# Minibinder variants against a streptococcal flagellar hook-associated protein

The target was the flagellar hook-associated protein from Streptococcus.

Target sequence: MNKEKKLDELREKEAGLFLQEERLLREKRLLENQKENFDWYRSEAQTQLWDSFESYPSSRIFFEQLYSEAFHESNIVSESFLDDLDEINLQKRKLEDDLNDIYHERIRINQTEDKVDGN

Starting binder: GAEEKKDEQLLELMAVGIDAFRLWRIHNQAKDPEKRAKVAELIEEAAADIIEAQKLAKELIAASSPEEAAEIIEKSEKVVASFKKKLEELD

All structures and mutation effects came from computation, and none was measured experimentally.

1. L10→K together with R25→A scored far below the starting design, which remained the incumbent. In the binder's first helix, L10 had rested against target Y56 and F63, while R25 had formed a salt bridge with target E73 and lain along I76. The candidate could not be placed reliably on the target. A charge among aromatic rings and a lost ion pair were both plausible causes.

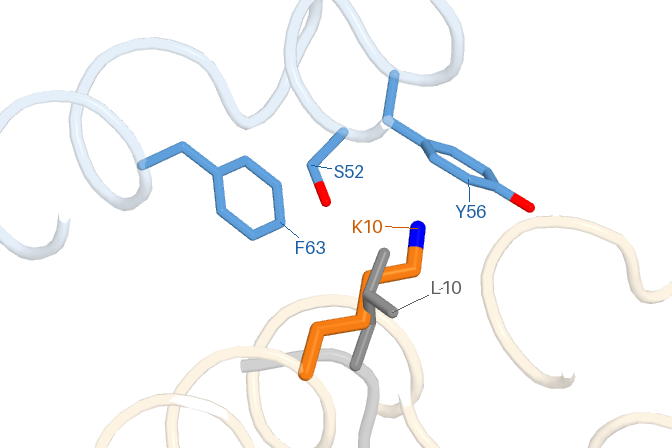
L10→K beside target S52, Y56 and F63, with the old side chain in gray, the new one in orange and target residues in blue. In every panel, a dashed line is a polar contact in that particular model; the text follows the consensus of the predictions, so the two can differ.

2. E3→Q with I61→K left the modelled interface essentially unchanged, and neither was kept. Binder position 3 only grazed target Y56 in either form. In the second helix, I61 had packed against target S52 and Y56; lysine retained Y56 and hydrogen-bonded to the backbone of target Q48. Binder W24 meanwhile lost its contact with target F81.

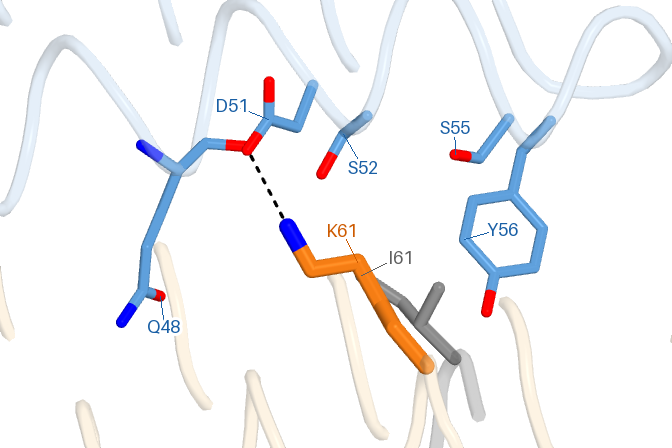
I61→K with target Q48, D51, S52, S55 and Y56.

3. With F21→T and L60→Y, the modelled interface deteriorated. Binder F21 had sat among target F38, Y41, R42, A45, A70 and S74, and the backbone of binder L60 had hydrogen-bonded to target Y56. No dependable structure of the complex emerged. Threonine was probably too small to fill the ring's place, although the tyrosine may also have contributed.

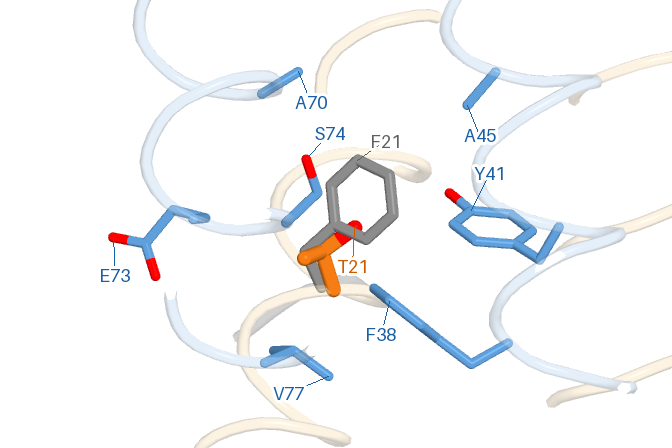
F21→T among target F38, Y41, A45, A70 and S74.

4. R22→K scored about level with the incumbent and was not adopted. Arginine had formed salt bridges with target E69 and E73, whereas lysine bridged to E69 and merely leaned on E73. Retaining a long, positive side chain beside these acids appeared to be sufficient.

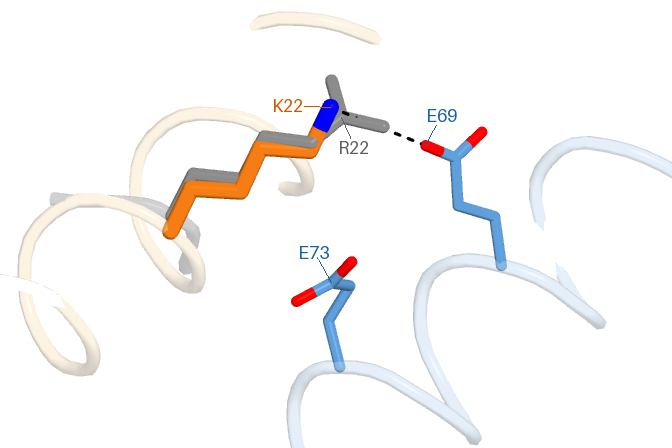
R22→K next to target E69 and E73.

5. The pair W24→N and H27→Y made the modelled interface deteriorate sharply. Binder W24 had covered target F38, V77 and F81, while H27 had scarcely reached target Q34. The candidate's position on the target was uncertain. Replacing a broad indole with a small amide would suit that hydrophobic patch poorly, but this candidate could not separate the two mutations.

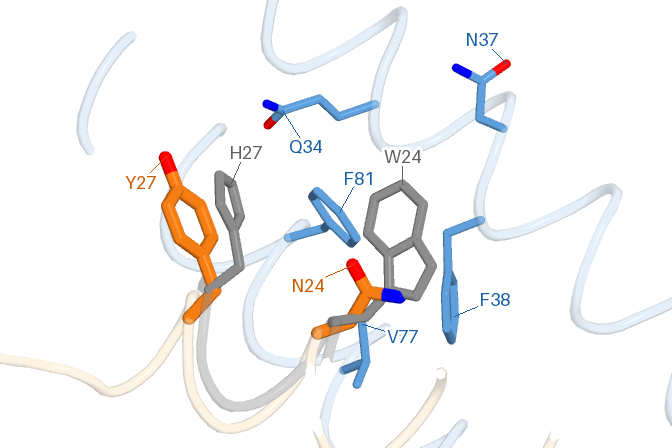
W24→N and H27→Y with target Q34, N37, F38, V77 and F81.

6. Combining K6→F and K58→S made no appreciable difference, so the incumbent stood. Phenylalanine preserved the packing of binder K6 against target Y56 without its hydrogen bond. Serine gave up the salt bridge from binder K58 to target E44 and only brushed Q48, while binder F21 gained contact with target E73. Neither lysine's polar interaction seemed essential.

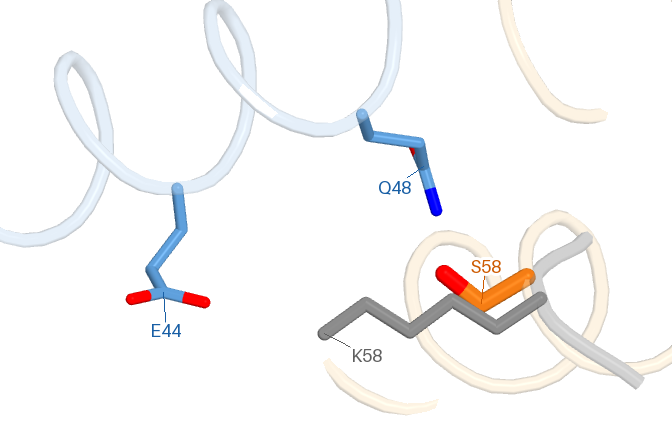
K58→S near target E44 and Q48.

7. M14→L scored on a par with the incumbent and was set aside. Methionine had touched target Q48 and L66, and leucine added L49 and F63; binder K58 also settled against target Q48. Either hydrophobic side chain apparently fitted, and the wider contact brought no predicted advantage.

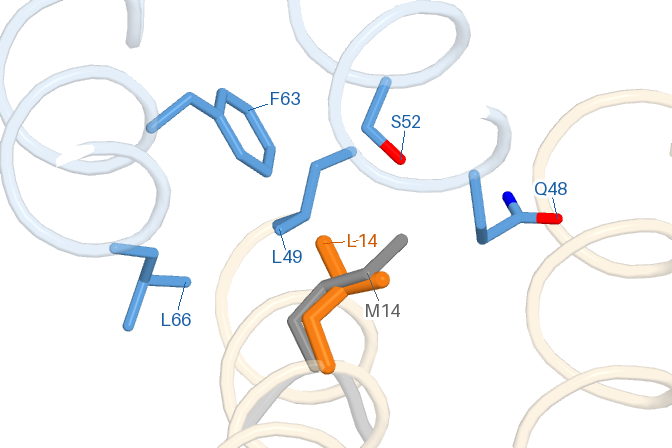
M14→L among target Q48, L49, S52, F63 and L66.

8. K6→I had little effect on the modelled interface and was not retained. Like phenylalanine earlier, isoleucine lay against target Y56 without lysine's hydrogen bond, again suggesting that the bond was dispensable. Binder I61 shifted from target Y56 to D51, and binder K58 picked up target Q48.

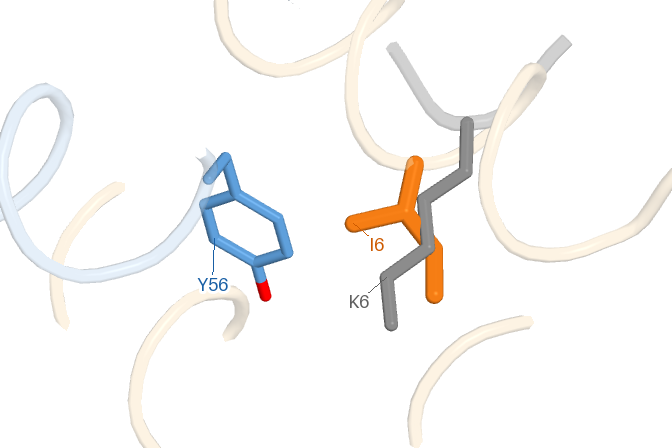
K6→I beside target Y56.

9. F21→D scored below the incumbent. Phenylalanine had nestled between target F38, Y41, A45, A70 and their neighbours, whereas the aspartate candidate had no trustworthy placement. This single mutation supported the reading of candidate 3: the largely nonpolar pocket seemed to need more bulk and hydrophobic surface than a short polar or charged residue offered.

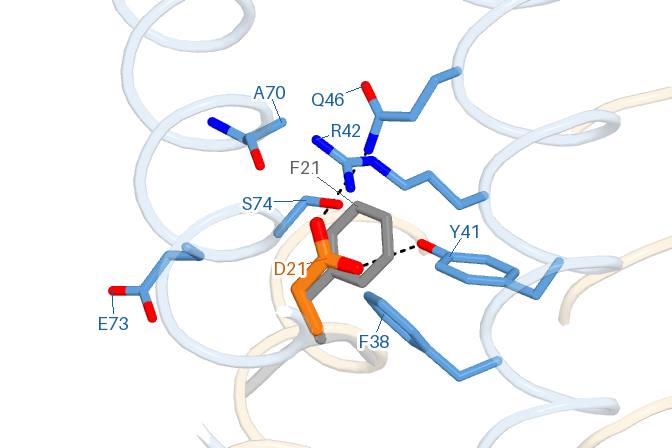
F21→D among target F38, Y41, R42, A70, E73 and S74.

10. With A20→Y the modelled interface improved, and the candidate became the incumbent. Both alanine and tyrosine contacted target Y41, so the gain involved no new partner. The larger ring probably covered more of the target tyrosine than a methyl group could. Binder M14 lost its contact with target Q48 in the process.

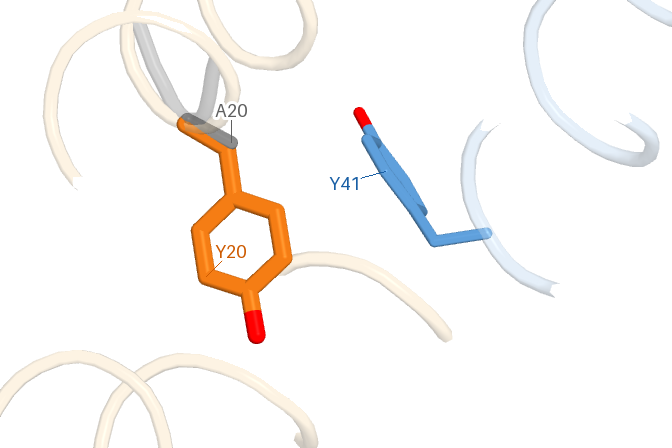
A20→Y beside target Y41.

11. Y20→L scored below the new incumbent, so tyrosine stayed. Leucine still met target Y41, perhaps matching its flat ring less well. Elsewhere, binder D7 lost its hydrogen bond to target S59, and binder L11 and M14 came away from target L66. New contacts from binder M14 to target Q48 and from binder W24 to target Y41 evidently did not compensate.

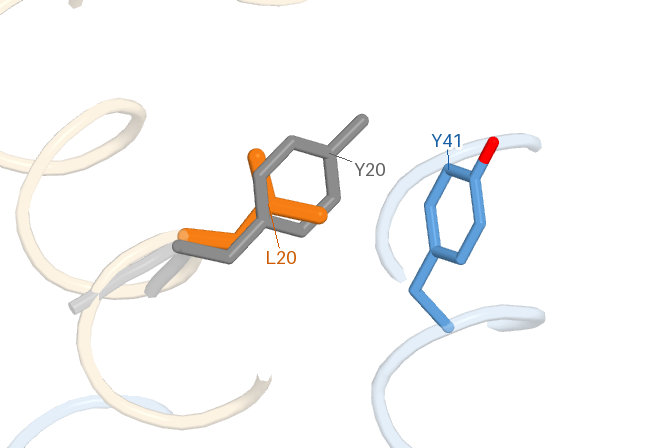
Y20→L next to target Y41.

12. When H27→Y was made alone, the modelled interface deteriorated. Both rings only skimmed target Q34, so the direct contacts did not explain the result. The cost may have been indirect: neighbouring binder N28 exchanged its hydrogen bond to target S80 for simple packing and lost target F81. Binder M14 also traded target F63 for Q48.

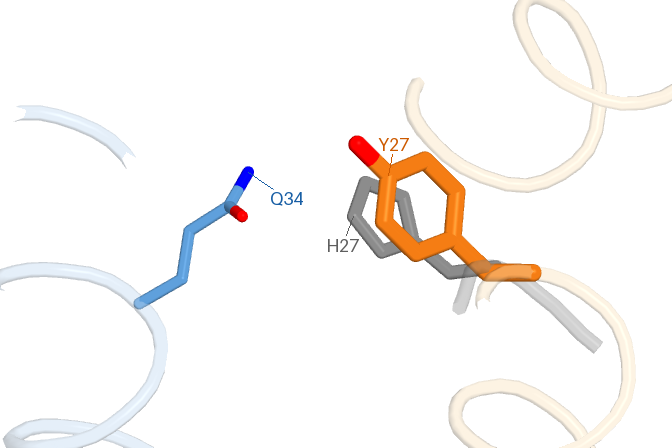
H27→Y near target Q34.

13. D7→L scored far above the incumbent and was carried forward alongside Y20. Aspartate had hydrogen-bonded to target S59, whereas leucine packed against target Y56, S59 and F63. Burying a carboxylate is costly because it must shed water, so this aromatic patch probably gained much more from a hydrophobic cover than from the hydrogen bond.

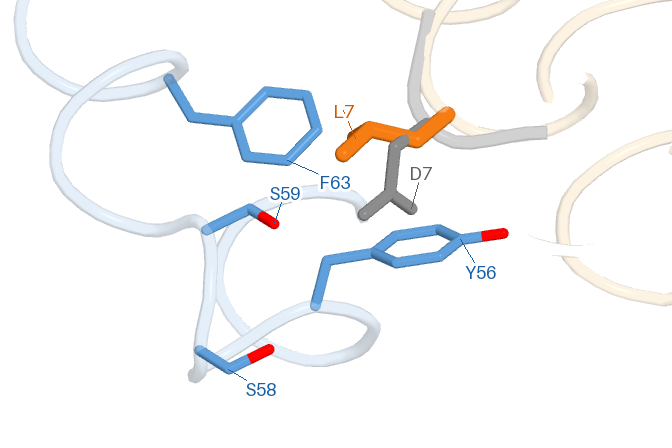
D7→L with target Y56, S58, S59 and F63.

14. The charge reversal K58→E left the modelled interface about where it was, and lysine was retained. A salt bridge with target E44 gave way to two negative charges in close proximity. Tolerance of even this arrangement suggested, as candidate 6 had, that the ion pair contributed little, perhaps because water screened it.

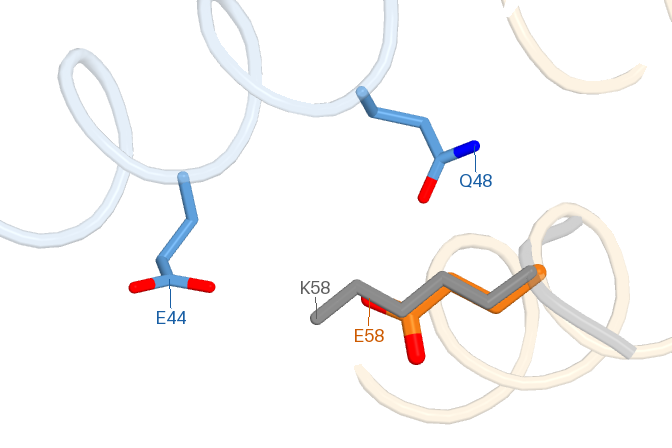
K58→E near target E44 and Q48.

15. N28→R and I50→F together improved the modelled interface, and both entered the incumbent. Binder N28 had hydrogen-bonded to target S80 and touched F81. Arginine kept those interactions, packed against S80, bonded to its backbone and reached target D84 with a salt bridge. Binder I50 had no consistent partner in the previous incumbent, but phenylalanine lay against target Y41 and A45. Binder W24 and I51 also gained target Y41, while binder R36 lost its bridge to target D84 and binder L11 lost target L66. Either arginine's reach or the added ring could have produced the gain, as could both.

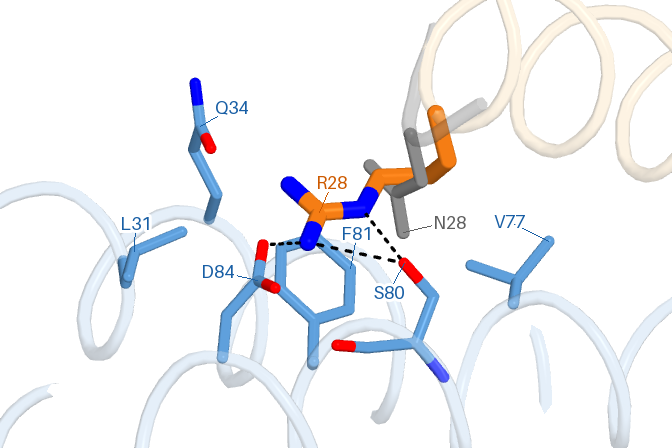
N28→R with target residues including V77, S80, F81 and D84.

16. R25→K scored much the same as the incumbent, which kept its arginine. Lysine preserved the salt bridge to target E73 and the contact with I76, losing only the packing against E73. As at binder position 22, either basic residue seemed adequate.

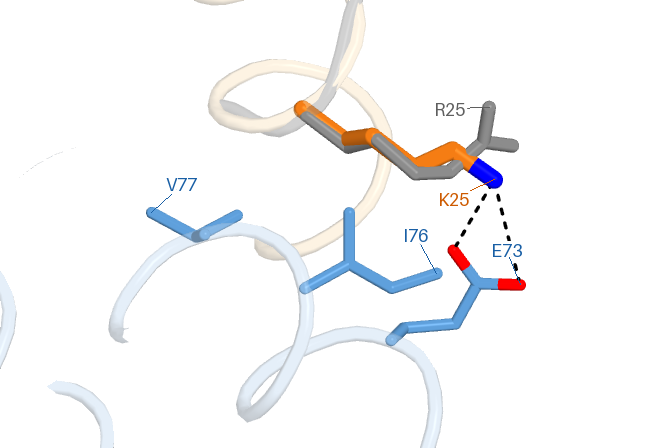
R25→K beside target E73, I76 and V77.

17. A47→S was neutral for the modelled interface and was not taken up. Alanine and serine both made only glancing contact with target Y41, so the added hydroxyl presumably had little to gain or disturb.

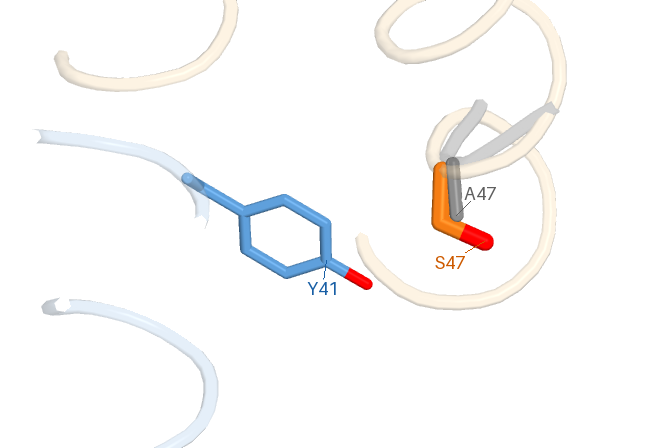
A47→S near target Y41.

18. L11→F scored neither clearly above nor below the incumbent, and leucine stayed. Leucine had contacted target F62 and F63, and phenylalanine extended to L66 as well, while binder L10 lost target S52. Leucine apparently already supplied enough hydrophobic surface here.

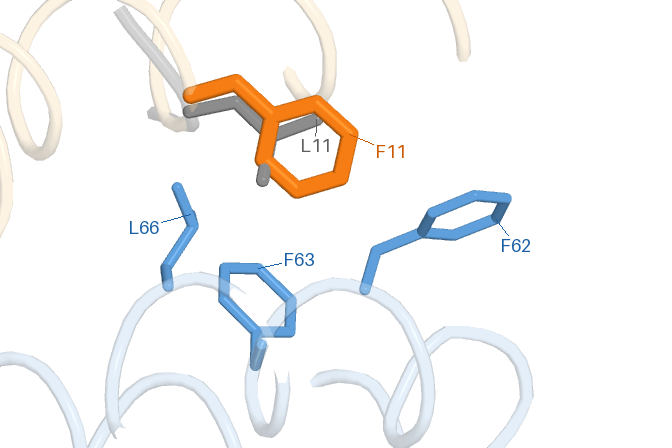
L11→F with target F62, F63 and L66.

19. K58→V caused the modelled interface to deteriorate. In this incumbent, lysine only brushed target Q48, and valine made similarly faint contact with target D51. Binder L10 lost target S52, and binder M14 moved from target Q48 to F63. These contacts offered no clear explanation. Since serine and glutamate had been tolerated, valine's β-branched shape, which is unfavorable in helices, was a likelier cause than the lost charge.

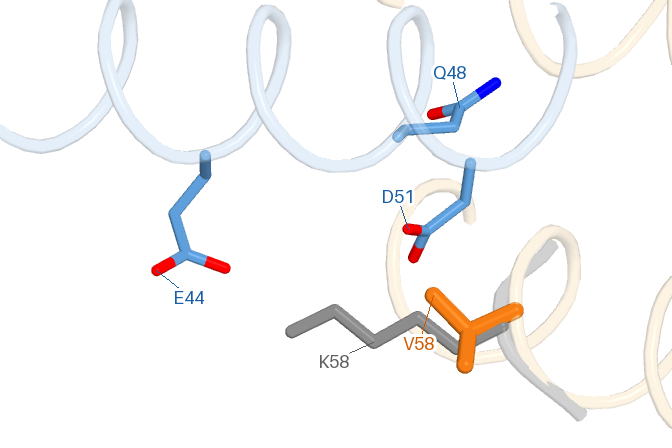
K58→V near target E44, Q48 and D51.

The best design overall was candidate 15, carrying D7→L, A20→Y, N28→R and I50→F. It scored far above the starting design, and its interface was predicted with confidence.

Final binder: GAEEKKLEQLLELMAVGIDYFRLWRIHRQAKDPEKRAKVAELIEEAAADFIEAQKLAKELIAASSPEEAAEIIEKSEKVVASFKKKLEELD

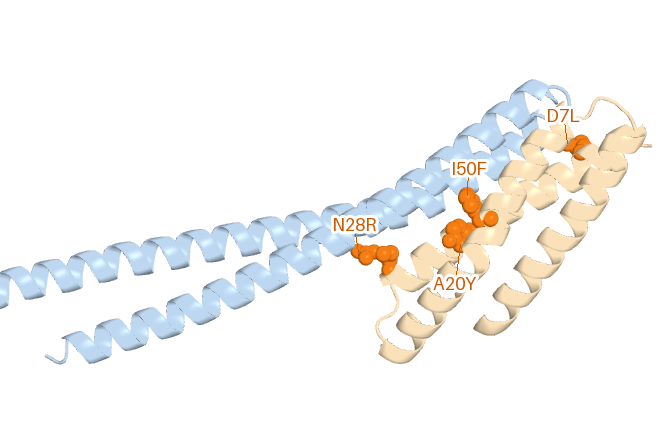
The whole final complex, with the target in pale blue, the binder in pale orange and side chains that differ from the start as orange spheres.

The predictions favored a binder whose first helix presented a long hydrophobic face to the target. At one end, binder L7, L10 and L11 covered the patch formed by target Y56, F62 and F63, and leucine at position 7 gave the largest single gain. Binder M14 and I18 continued that face, with leucine equally acceptable at 14. Further along, aromatic residues were favored: binder Y20 against target Y41, binder F21 in the pocket beside target F38 and A70, and probably binder W24 over target V77 and F81.

Positive side chains complemented the target's acids, with arginine or lysine serving at binder positions 22 and 25 near target E69 and E73. Binder R28, reaching target S80 and D84, and binder F50, against target Y41 and A45, were favored as a pair. Binder positions 6 and 47 were indifferent to the mutations tried, and charge at 58 mattered little.

The predictions argued against short polar or charged residues at binder position 21, alanine or leucine at 20, aspartate at 7, tyrosine at 27 and valine at 58. Lysine at 10, asparagine at 24 and alanine at 25 also looked best avoided, although each was seen only alongside another mutation.